# Reshaping a minibinder against a bacteriocin immunity protein

The target was a bacteriocin immunity protein from Liquorilactobacillus.

Target sequence: MKWYSGGKERGDEAIKIIEELLVELKSNVDNEPLENILLSYKNEIMSKSYSIPLLFNRMNLEISKTIRNHGIKLSDVESKKLKELMNLSNIRYGY

Starting binder sequence: SEEEEAFMMAMLVLDFVVRRYPELGELFDELLENSPEAIRLIMRFGLDFPDDRREIIRGVKEGDYERAVERFVNNHPGELRRLIRRLERIRRAQ

Folding the sequences together gives this model.
Amino acid sequence: MKWYSGGKERGDEAIKIIEELLVELKSNVDNEPLENILLSYKNEIMSKSYSIPLLFNRMNLEISKTIRNHGIKLSDVESKKLKELMNLSNIRYGY
Amino acid sequence: SEEEEAFMMAMLVLDFVVRRYPELGELFDELLENSPEAIRLIMRFGLDFPDDRREIIRGVKEGDYERAVERFVNNHPGELRRLIRRLERIRRAQ
């Protein structure tokens, strides 16, 4: 029983990636603003949003803003995982 | 590009709408995942409001787009209602 199986699967994958990122990011206190954003979106995804593509679009904007505004520097591993998270958007005609 | 900005604007508008009307989430989710026709209609909607689009995109670049999106939604309820009805028709025809 699923409203939309593709969206549920991507939501579950996003939660997994966010959890992995949160573990990696905690080693550096400078990452706290990004950790707070990722935790907030994990909770929103878990609340069974019915529009995963719209939520991911907003999340990607917030992640980009947070990194820019706080001058966050990510390790190669963290950057790769973050890109993987941000690429979960499946919108082929836009970004 | 203008099309990319139009689509971004429209996505932010639909996101504002779905947060106030969660019952539309399944409609938007299904169409955005599976319907090139719906995506083209959504992009055209963003193309039709160049001044509002400019304001919203400026907000994205400045990190504060929410007020501009809310103003657009409040000023264009009829246009939004028509878009949603057209999206519902696309879903039914699939």

All the structures and binding effects here were predicted by computer, and none was measured in a laboratory.

## Along the binder's first two helices

The first variant changed binder valine 18 to tyrosine and glutamate 33 to isoleucine. Val18 had rested on target Leu54, while Glu33 lay against target Pro53 and formed a salt bridge with target Arg10. The modelled interface deteriorated sharply, so the starting design remained the parent. Tyr18 hydrogen-bonded to the target backbone at Ser49 and Tyr50, and Ile33 kept only the Pro53 contact. The new bonds probably could not repay the lost charge pair and hydrophobic packing.

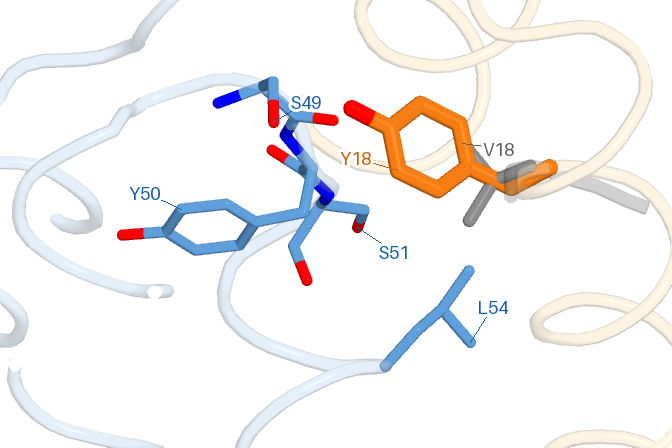
Binder valine 18 to tyrosine, with the old side chain gray, the new one orange, and target Ser49, Tyr50, Ser51 and Leu54 blue. Here and below, any dashes link polar atoms that lie close in one sampled model; the text follows the consensus of the predictions, so the two can differ.

Next came glutamate 4 to arginine and glycine 25 to serine, at positions that had grazed target Tyr95 and Ser51, respectively. Predicted binding hardly moved, and the parent stayed. Arg4 found no lasting partner, and Ser25 leaned on target Tyr50 while binder Asp29 left target Tyr4, perhaps an even trade.

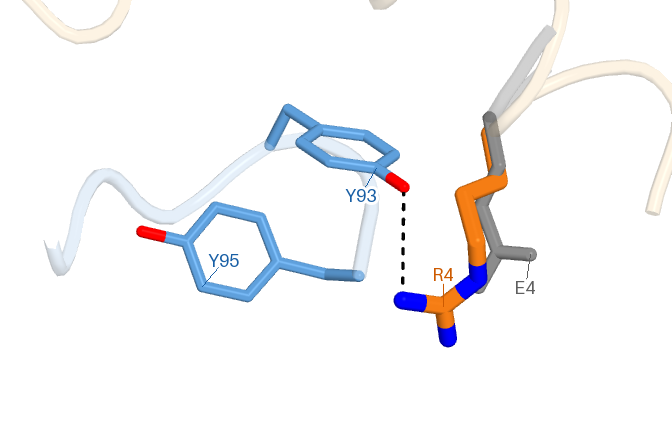
Binder glutamate 4 to arginine, with target Tyr93 and Tyr95.

What about glutamate 26 to isoleucine with glutamate 30 to leucine? These second-helix residues had lain against target Trp3 and Tyr4. The pair was predicted to impair binding and was dropped. Neither replacement held a contact, and binder Asp29 again left Tyr4, suggesting that greasier side chains were not enough to engage this aromatic edge.

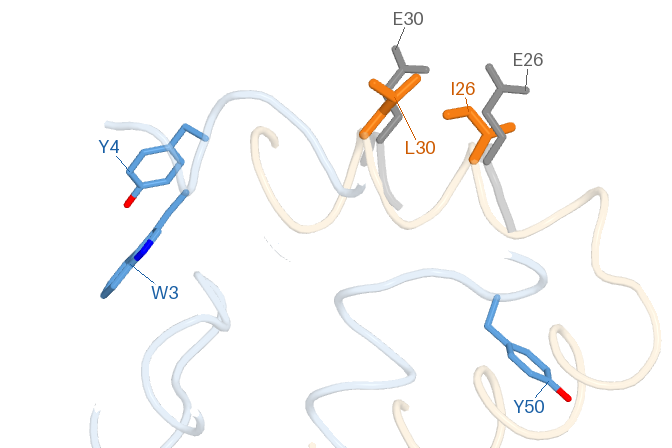
Binder glutamate 26 to isoleucine and glutamate 30 to leucine, with target Trp3, Tyr4 and Tyr50.

Methionine 8 to glutamine was then paired with methionine 43 to arginine. Met8 had touched target Asn57 and Leu61, whereas Met43 had no regular partner. By the model, this variant was more likely to bind, and it became the parent. Gln8 hydrogen-bonded to Asn57, plausibly a better match for that polar amide. Arg43 made no lasting contact, although its contribution could not be separated.

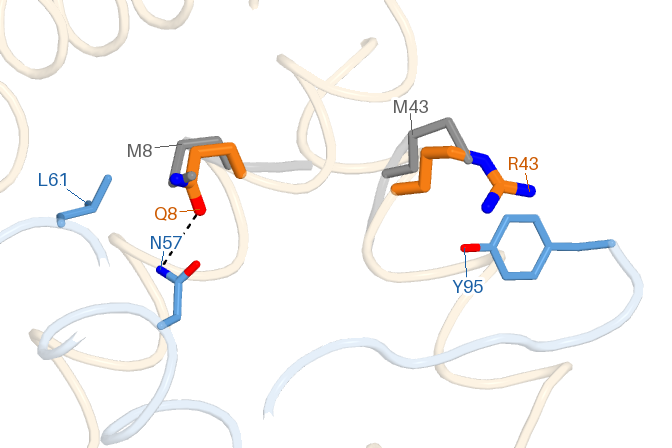
Binder methionine 8 to glutamine and methionine 43 to arginine, with target Asn57, Leu61 and Tyr95.

## Around target Ser51 and Leu54

Three mutations followed together: leucine 14 to histidine, aspartate 15 to alanine and aspartate 29 to asparagine. Leu14 and Asp15 had touched target Leu54, with Asp15 also salt-bridged to target Arg58. Asp29 had met target Ser51 and hydrogen-bonded to the target backbone at Ile52. Predicted binding suffered badly, and the variant was discarded. The model could not place the binder reliably, so there were no new contacts to interpret. Removing two polar anchors and a hydrophobic contact may have been too much.

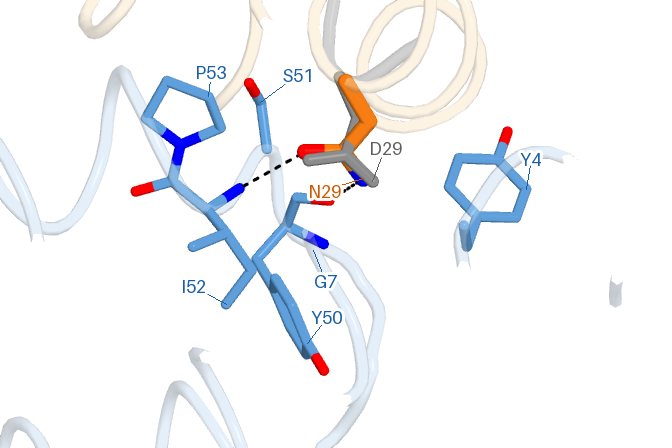
Binder aspartate 29 to asparagine, with target Tyr50, Ser51, Ile52 and Pro53.

Another variant combined glycine 25 to histidine with arginine 43 to tryptophan. Gly25 had brushed target Tyr50 and Ser51, and Arg43 had no consistent contact. The modelled interface deteriorated, leaving the parent in place. His25 pressed against both loop residues, but Trp43 found no partner and binder Pro36 lost its contact with target Tyr93. The extra bulk may have disturbed the fit.

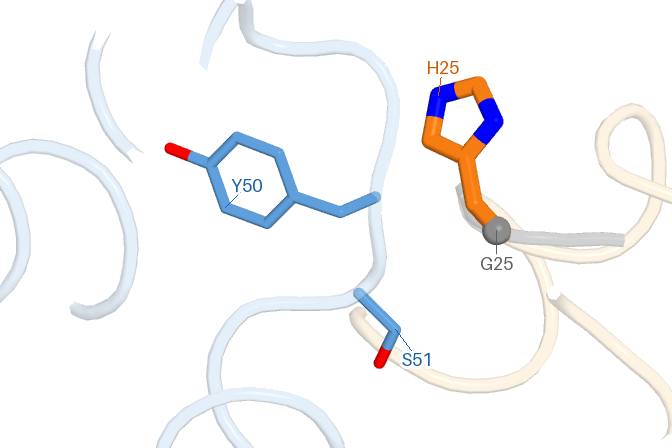
Binder glycine 25 to histidine, with target Tyr50 and Ser51.

Then came phenylalanine 28 to tryptophan and arginine 43 to valine. Of the old residues, only Phe28 had a steady partner, target Leu54. The model judged binding less likely, and neither mutation was kept. Trp28 still met Leu54 and Val43 reached target Tyr93, but binder Pro36 and Tyr65 lost target Tyr93 and Leu61, respectively. The packing seemed to have been redistributed without benefit.

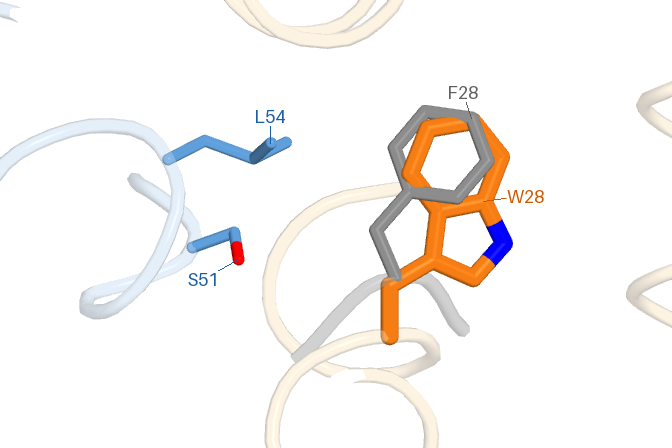
Binder phenylalanine 28 to tryptophan, with target Ser51 and Leu54.

Aspartate 29 to tyrosine arrived with asparagine 34 to leucine. Asp29 had held target Ser51 and Ile52, and the backbone of Asn34 had hydrogen-bonded to target Tyr93. A large predicted loss of binding ruled this pair out. Tyr29 reached widely, to target Trp3, Gly7, Lys8 and Tyr50, yet the hydrogen bonds to Ile52 and Tyr93 disappeared. A broader footprint was apparently no substitute for those particular bonds.

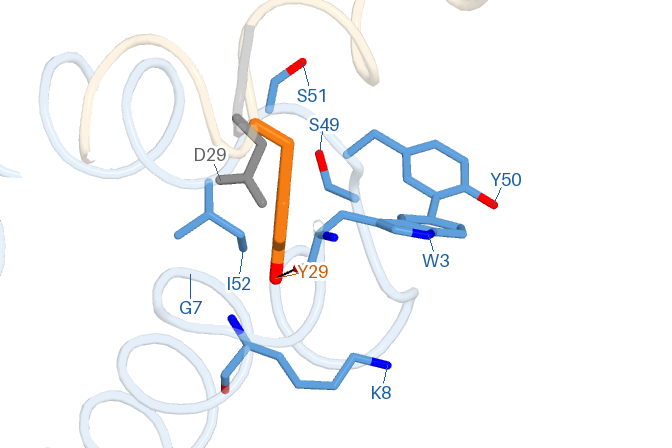
Binder aspartate 29 to tyrosine, with target Trp3, Gly7, Lys8, Tyr50 and Ile52.

The same position changed again, aspartate 29 to threonine, alongside proline 36 to threonine. At stake were the contacts of Asp29 with target Ser51 and Ile52, and of Pro36 with target Tyr93. Predicted binding was about unchanged, and the parent was retained. Thr29 hydrogen-bonded to Ser51 and touched target Pro53, while Thr36 met target Gly94 and Tyr95. A small hydroxyl side chain may have offered another way to hold the Ser51 loop.

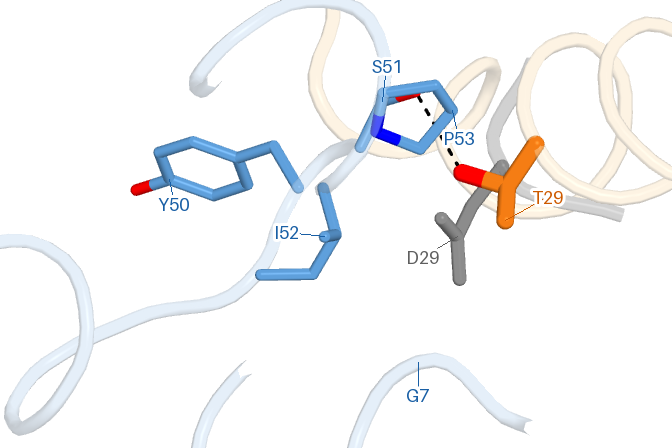
Binder aspartate 29 to threonine, with target Tyr50, Ser51, Ile52 and Pro53.

## Facing target Arg58

On the first helix, aspartate 15 to glutamate lengthened the acid that met target Leu54 and Arg58. With it came arginine 43 to glutamine, at a third-helix position without a stable contact. The combination was predicted to impair binding severely and was set aside. Glu15 kept both partners and the salt bridge, although binder Arg19 slipped off Arg58. The contacts did not explain so large a loss.

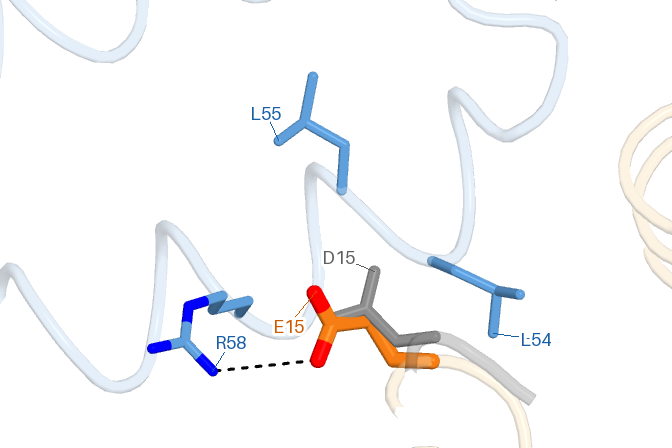
Binder aspartate 15 to glutamate, with target Leu54, Leu55 and Arg58.

Aspartate 15 to serine shortened that same partner of target Arg58, and was joined by arginine 40 to lysine, where the arginine had skimmed target Gly94. Binding became far less likely, by the model, and the parent stood. No dependable binding arrangement emerged. Serine's inability to form the salt bridge was a plausible cause, though an unconfirmed one.

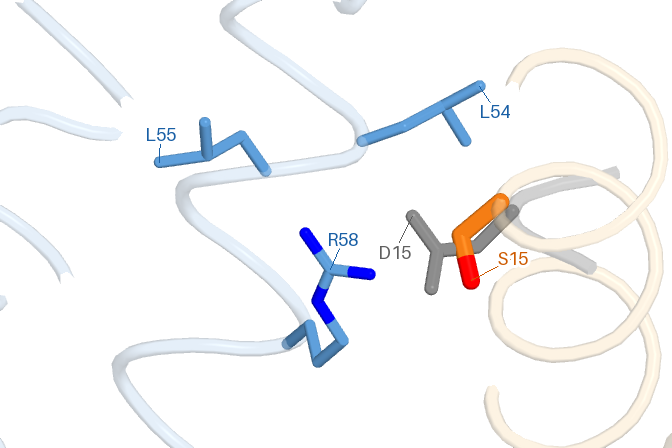
Binder aspartate 15 to serine, with target Leu54, Leu55 and Arg58.

## The target's Tyr50 loop and its neighbours

The next variant carried leucine 12 to valine, glycine 25 to serine and glutamate 33 to asparagine. Leu12 had rested on target Leu61, and Gly25 had grazed target Tyr50 and Ser51. Glu33 had engaged target Arg10, Pro53 and, through its backbone, Tyr93. The modelled interface improved, and all three mutations entered the parent.

Val12 made only faint contact, Ser25 hydrogen-bonded to the Ser51 backbone, and Asn33 exchanged the Arg10 salt bridge for a hydrogen bond. Binder Asp15 also gained hydrogen bonds to Tyr50, and binder Met11 reached Pro53. The shorter side chains at 12 and 33 may have let the binder settle against the loop. Ser25 had appeared earlier without a net gain, so the credit belonged to the combination.

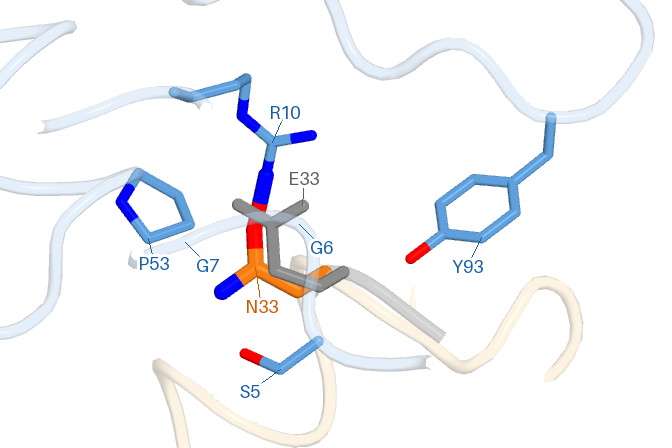
Binder glutamate 33 to asparagine, with target Gly7, Arg10, Pro53 and Tyr93.

On this parent came arginine 19 to methionine, aspartate 29 to glutamate and lysine 61 to leucine. Arg19 had touched target Tyr50 and sat near the like charge of target Arg58. Asp29 had held target Ser51 and Ile52, and the Lys61 backbone had bonded to target Arg68. The model saw little difference in binding, so nothing was carried forward. Met19 lay against Arg58, Glu29 preserved the Ile52 hydrogen bond, and Leu61 lost the bond to Arg68. Reduced repulsion may have balanced that loss.

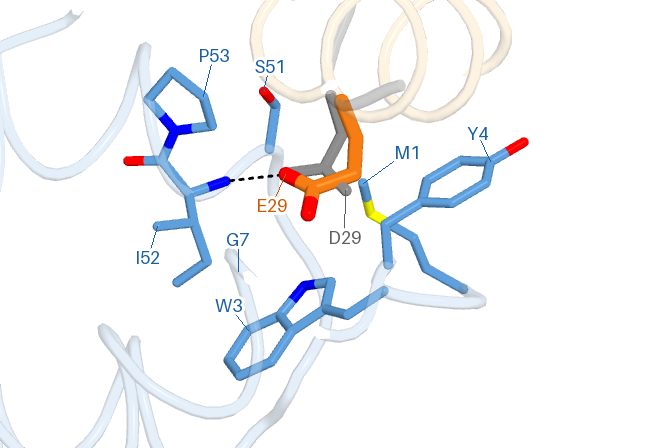
Binder aspartate 29 to glutamate, with target Met1, Trp3, Ser51 and Ile52.

Serine 25 to threonine was tried with tyrosine 65 to valine. Ser25 had bonded to the backbone of target Ser51, and Tyr65 had leaned on target Leu61. Predicted binding fell steeply, and both were dropped. Thr25 touched the loop without that hydrogen bond, while Val65 no longer reached Leu61. Either the added methyl group or the missing ring could have been responsible.

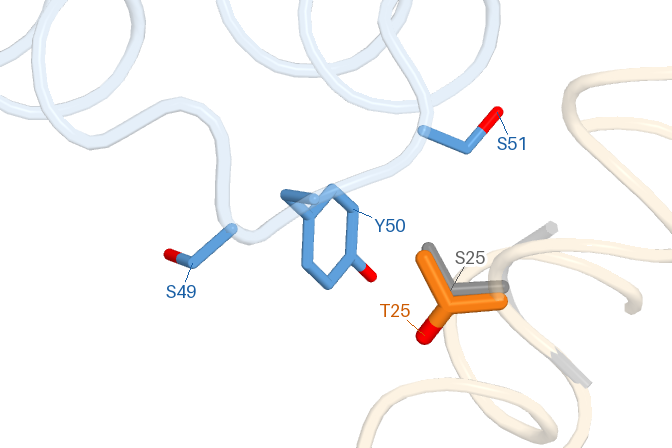
Binder serine 25 to threonine, with target Ser49, Tyr50 and Ser51.

Two acids then changed at once, aspartate 15 to glutamate and aspartate 29 to lysine. Asp15 had linked target Tyr50 and Arg58, and Asp29 had held target Ser51 and Ile52. The modelled interface deteriorated greatly, so the parent stayed. Glu15 retained the salt bridge but lost Tyr50, Lys29 touched Ile52 without bonding to it, and binder Ser25 lost its hydrogen bond too. Longer side chains and a reversed charge probably unravelled the network around the loop.

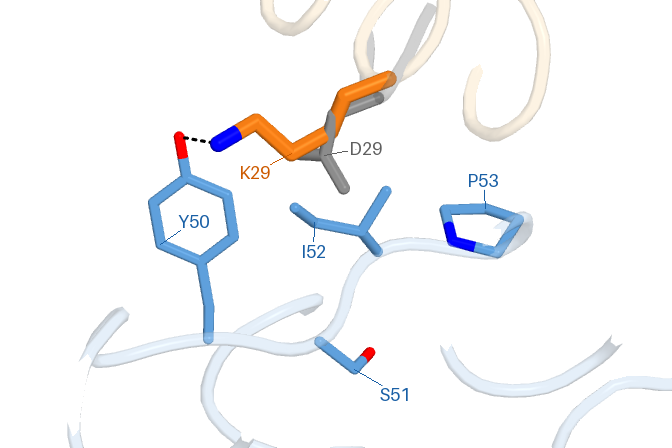
Binder aspartate 29 to lysine, with target Tyr50, Ser51, Ile52 and Pro53.

## Target Leu54 and the flanking contacts

Another trio was glutamine 8 to threonine, serine 25 to aspartate and phenylalanine 28 to glutamate. The old residues had engaged target Asn57, Ser51 and Leu54, in that order. This set was predicted to impair binding and was not kept. The binder shifted, Thr8 lost contact, and both new acids merely brushed the target. Placing a charge against hydrophobic Leu54 may have encouraged the move, which also pulled binder Asp29 off the loop.

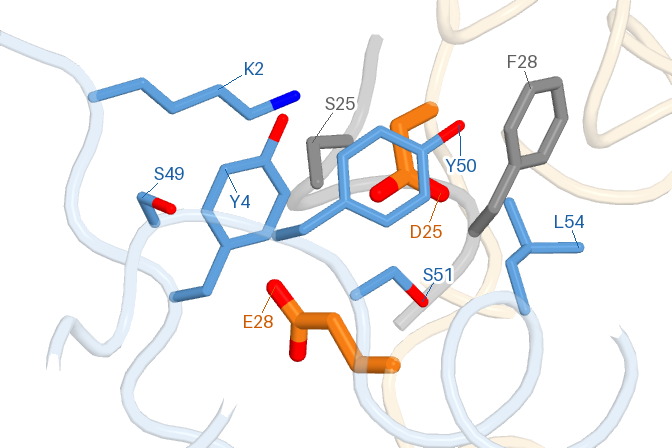
Binder serine 25 to aspartate and phenylalanine 28 to glutamate, with target Lys2, Tyr50, Ser51 and Leu54.

Aspartate 29 to asparagine returned, now with isoleucine 39 to methionine. Asp29 had contacted target Ser51 and Ile52, and Ile39 had nestled against target Ile91 and Tyr93. By the model, binding was much less likely, and the parent was retained. Both replacements kept those partners, but binder Asp15 lost its hydrogen bonds to target Tyr50, and binder Val18 left that ring. The damage may therefore have been indirect.

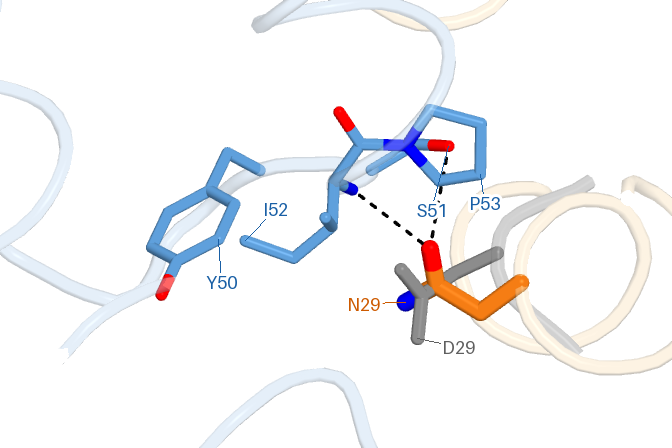
Binder aspartate 29 to asparagine, with target Tyr50, Ser51, Ile52 and Pro53.

The first helix then received phenylalanine 7 to tyrosine, leucine 14 to phenylalanine and aspartate 15 to histidine. Phe7 had rested on target Ile91, Leu14 had grazed target Leu54, and Asp15 had held target Tyr50 and Arg58. The predicted impairment was large, and none survived. Phe14 and His15 both engaged Leu54, but the salt bridge and Tyr50 bonds vanished, and Tyr7 left Ile91. Those losses probably outweighed the added packing.

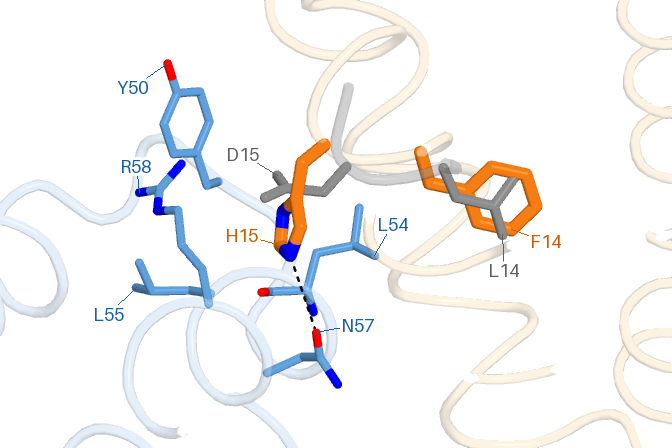
Binder aspartate 15 to histidine and leucine 14 to phenylalanine, with target Tyr50, Leu54, Asn57 and Arg58.

Phenylalanine 28 to methionine was combined with glutamate 88 to arginine. Phe28 had lain against target Leu54, while Glu88 had no lasting target contact. The pair was predicted to improve binding and gave the new parent. Met28 stayed on Leu54, and binder Arg19 gained a backbone hydrogen bond to target Tyr50 and contact with target Arg58. Flexible, nonpolar methionine may have fitted better than a rigid ring or an acid. Arg88 remained unpartnered, though an indirect contribution was possible.

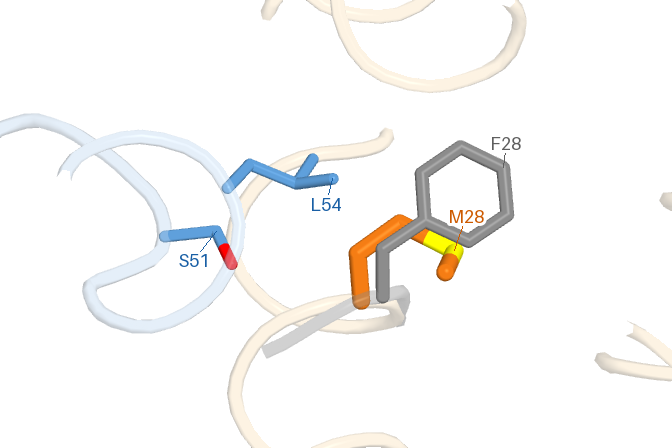
Binder phenylalanine 28 to methionine, with target Ser51 and Leu54.

## The interface as a whole

That variant was the best overall, and by the model it was far more likely to bind than the start. It carried methionine 8 to glutamine, leucine 12 to valine, glycine 25 to serine, phenylalanine 28 to methionine, glutamate 33 to asparagine, methionine 43 to arginine and glutamate 88 to arginine.

Final binder sequence: SEEEEAFQMAMVVLDFVVRRYPELSELMDELLNNSPEAIRLIRRFGLDFPDDRREIIRGVKEGDYERAVERFVNNHPGELRRLIRRLRRIRRAQ

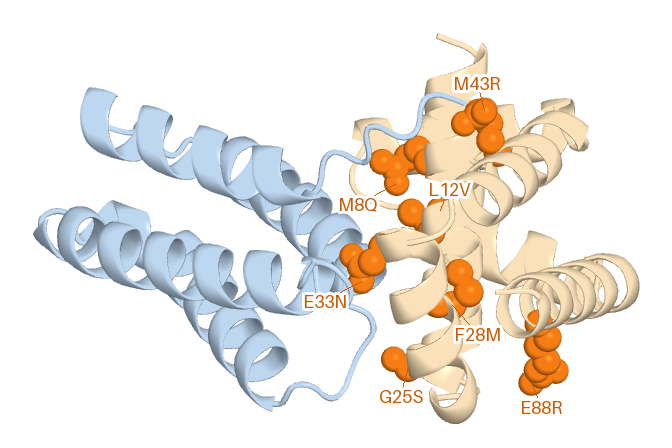
The final complex, with the target pale blue, the binder pale orange, and side chains that differ from the start as orange spheres.

So what did this target want? The predictions favored a hydrophobic centre, with binder Met11, Val18, Met28 and Leu32 gathered around target Pro53 and Leu54. On the flanks, binder Phe7 and Ile39 covered target Ile91, and binder Val60 and Tyr65 covered target Leu61.

Around that centre, they favored precisely placed polar groups. Binder Asp15 joined target Tyr50 and Arg58, and every variant replacing it fared much worse, even with glutamate. Binder Ser25 and Asp29 held the target backbone at Ser51 and Ile52, while the amides of binder Gln8 and Asn33 bonded to target Asn57 and Arg10. Position 29 tolerated threonine or glutamate, whereas variants with asparagine, tyrosine or lysine there did poorly.

The predictions argued against tryptophan or an acid at binder position 28, side chains larger than serine at 25, hydrophobic replacements at 26 and 30, and removing the ring at 65. Because every variant changed several residues, these preferences remained inferences. Taken together, they favored keeping Leu54 covered and the target's Tyr50 loop hydrogen-bonded over simply touching more surface.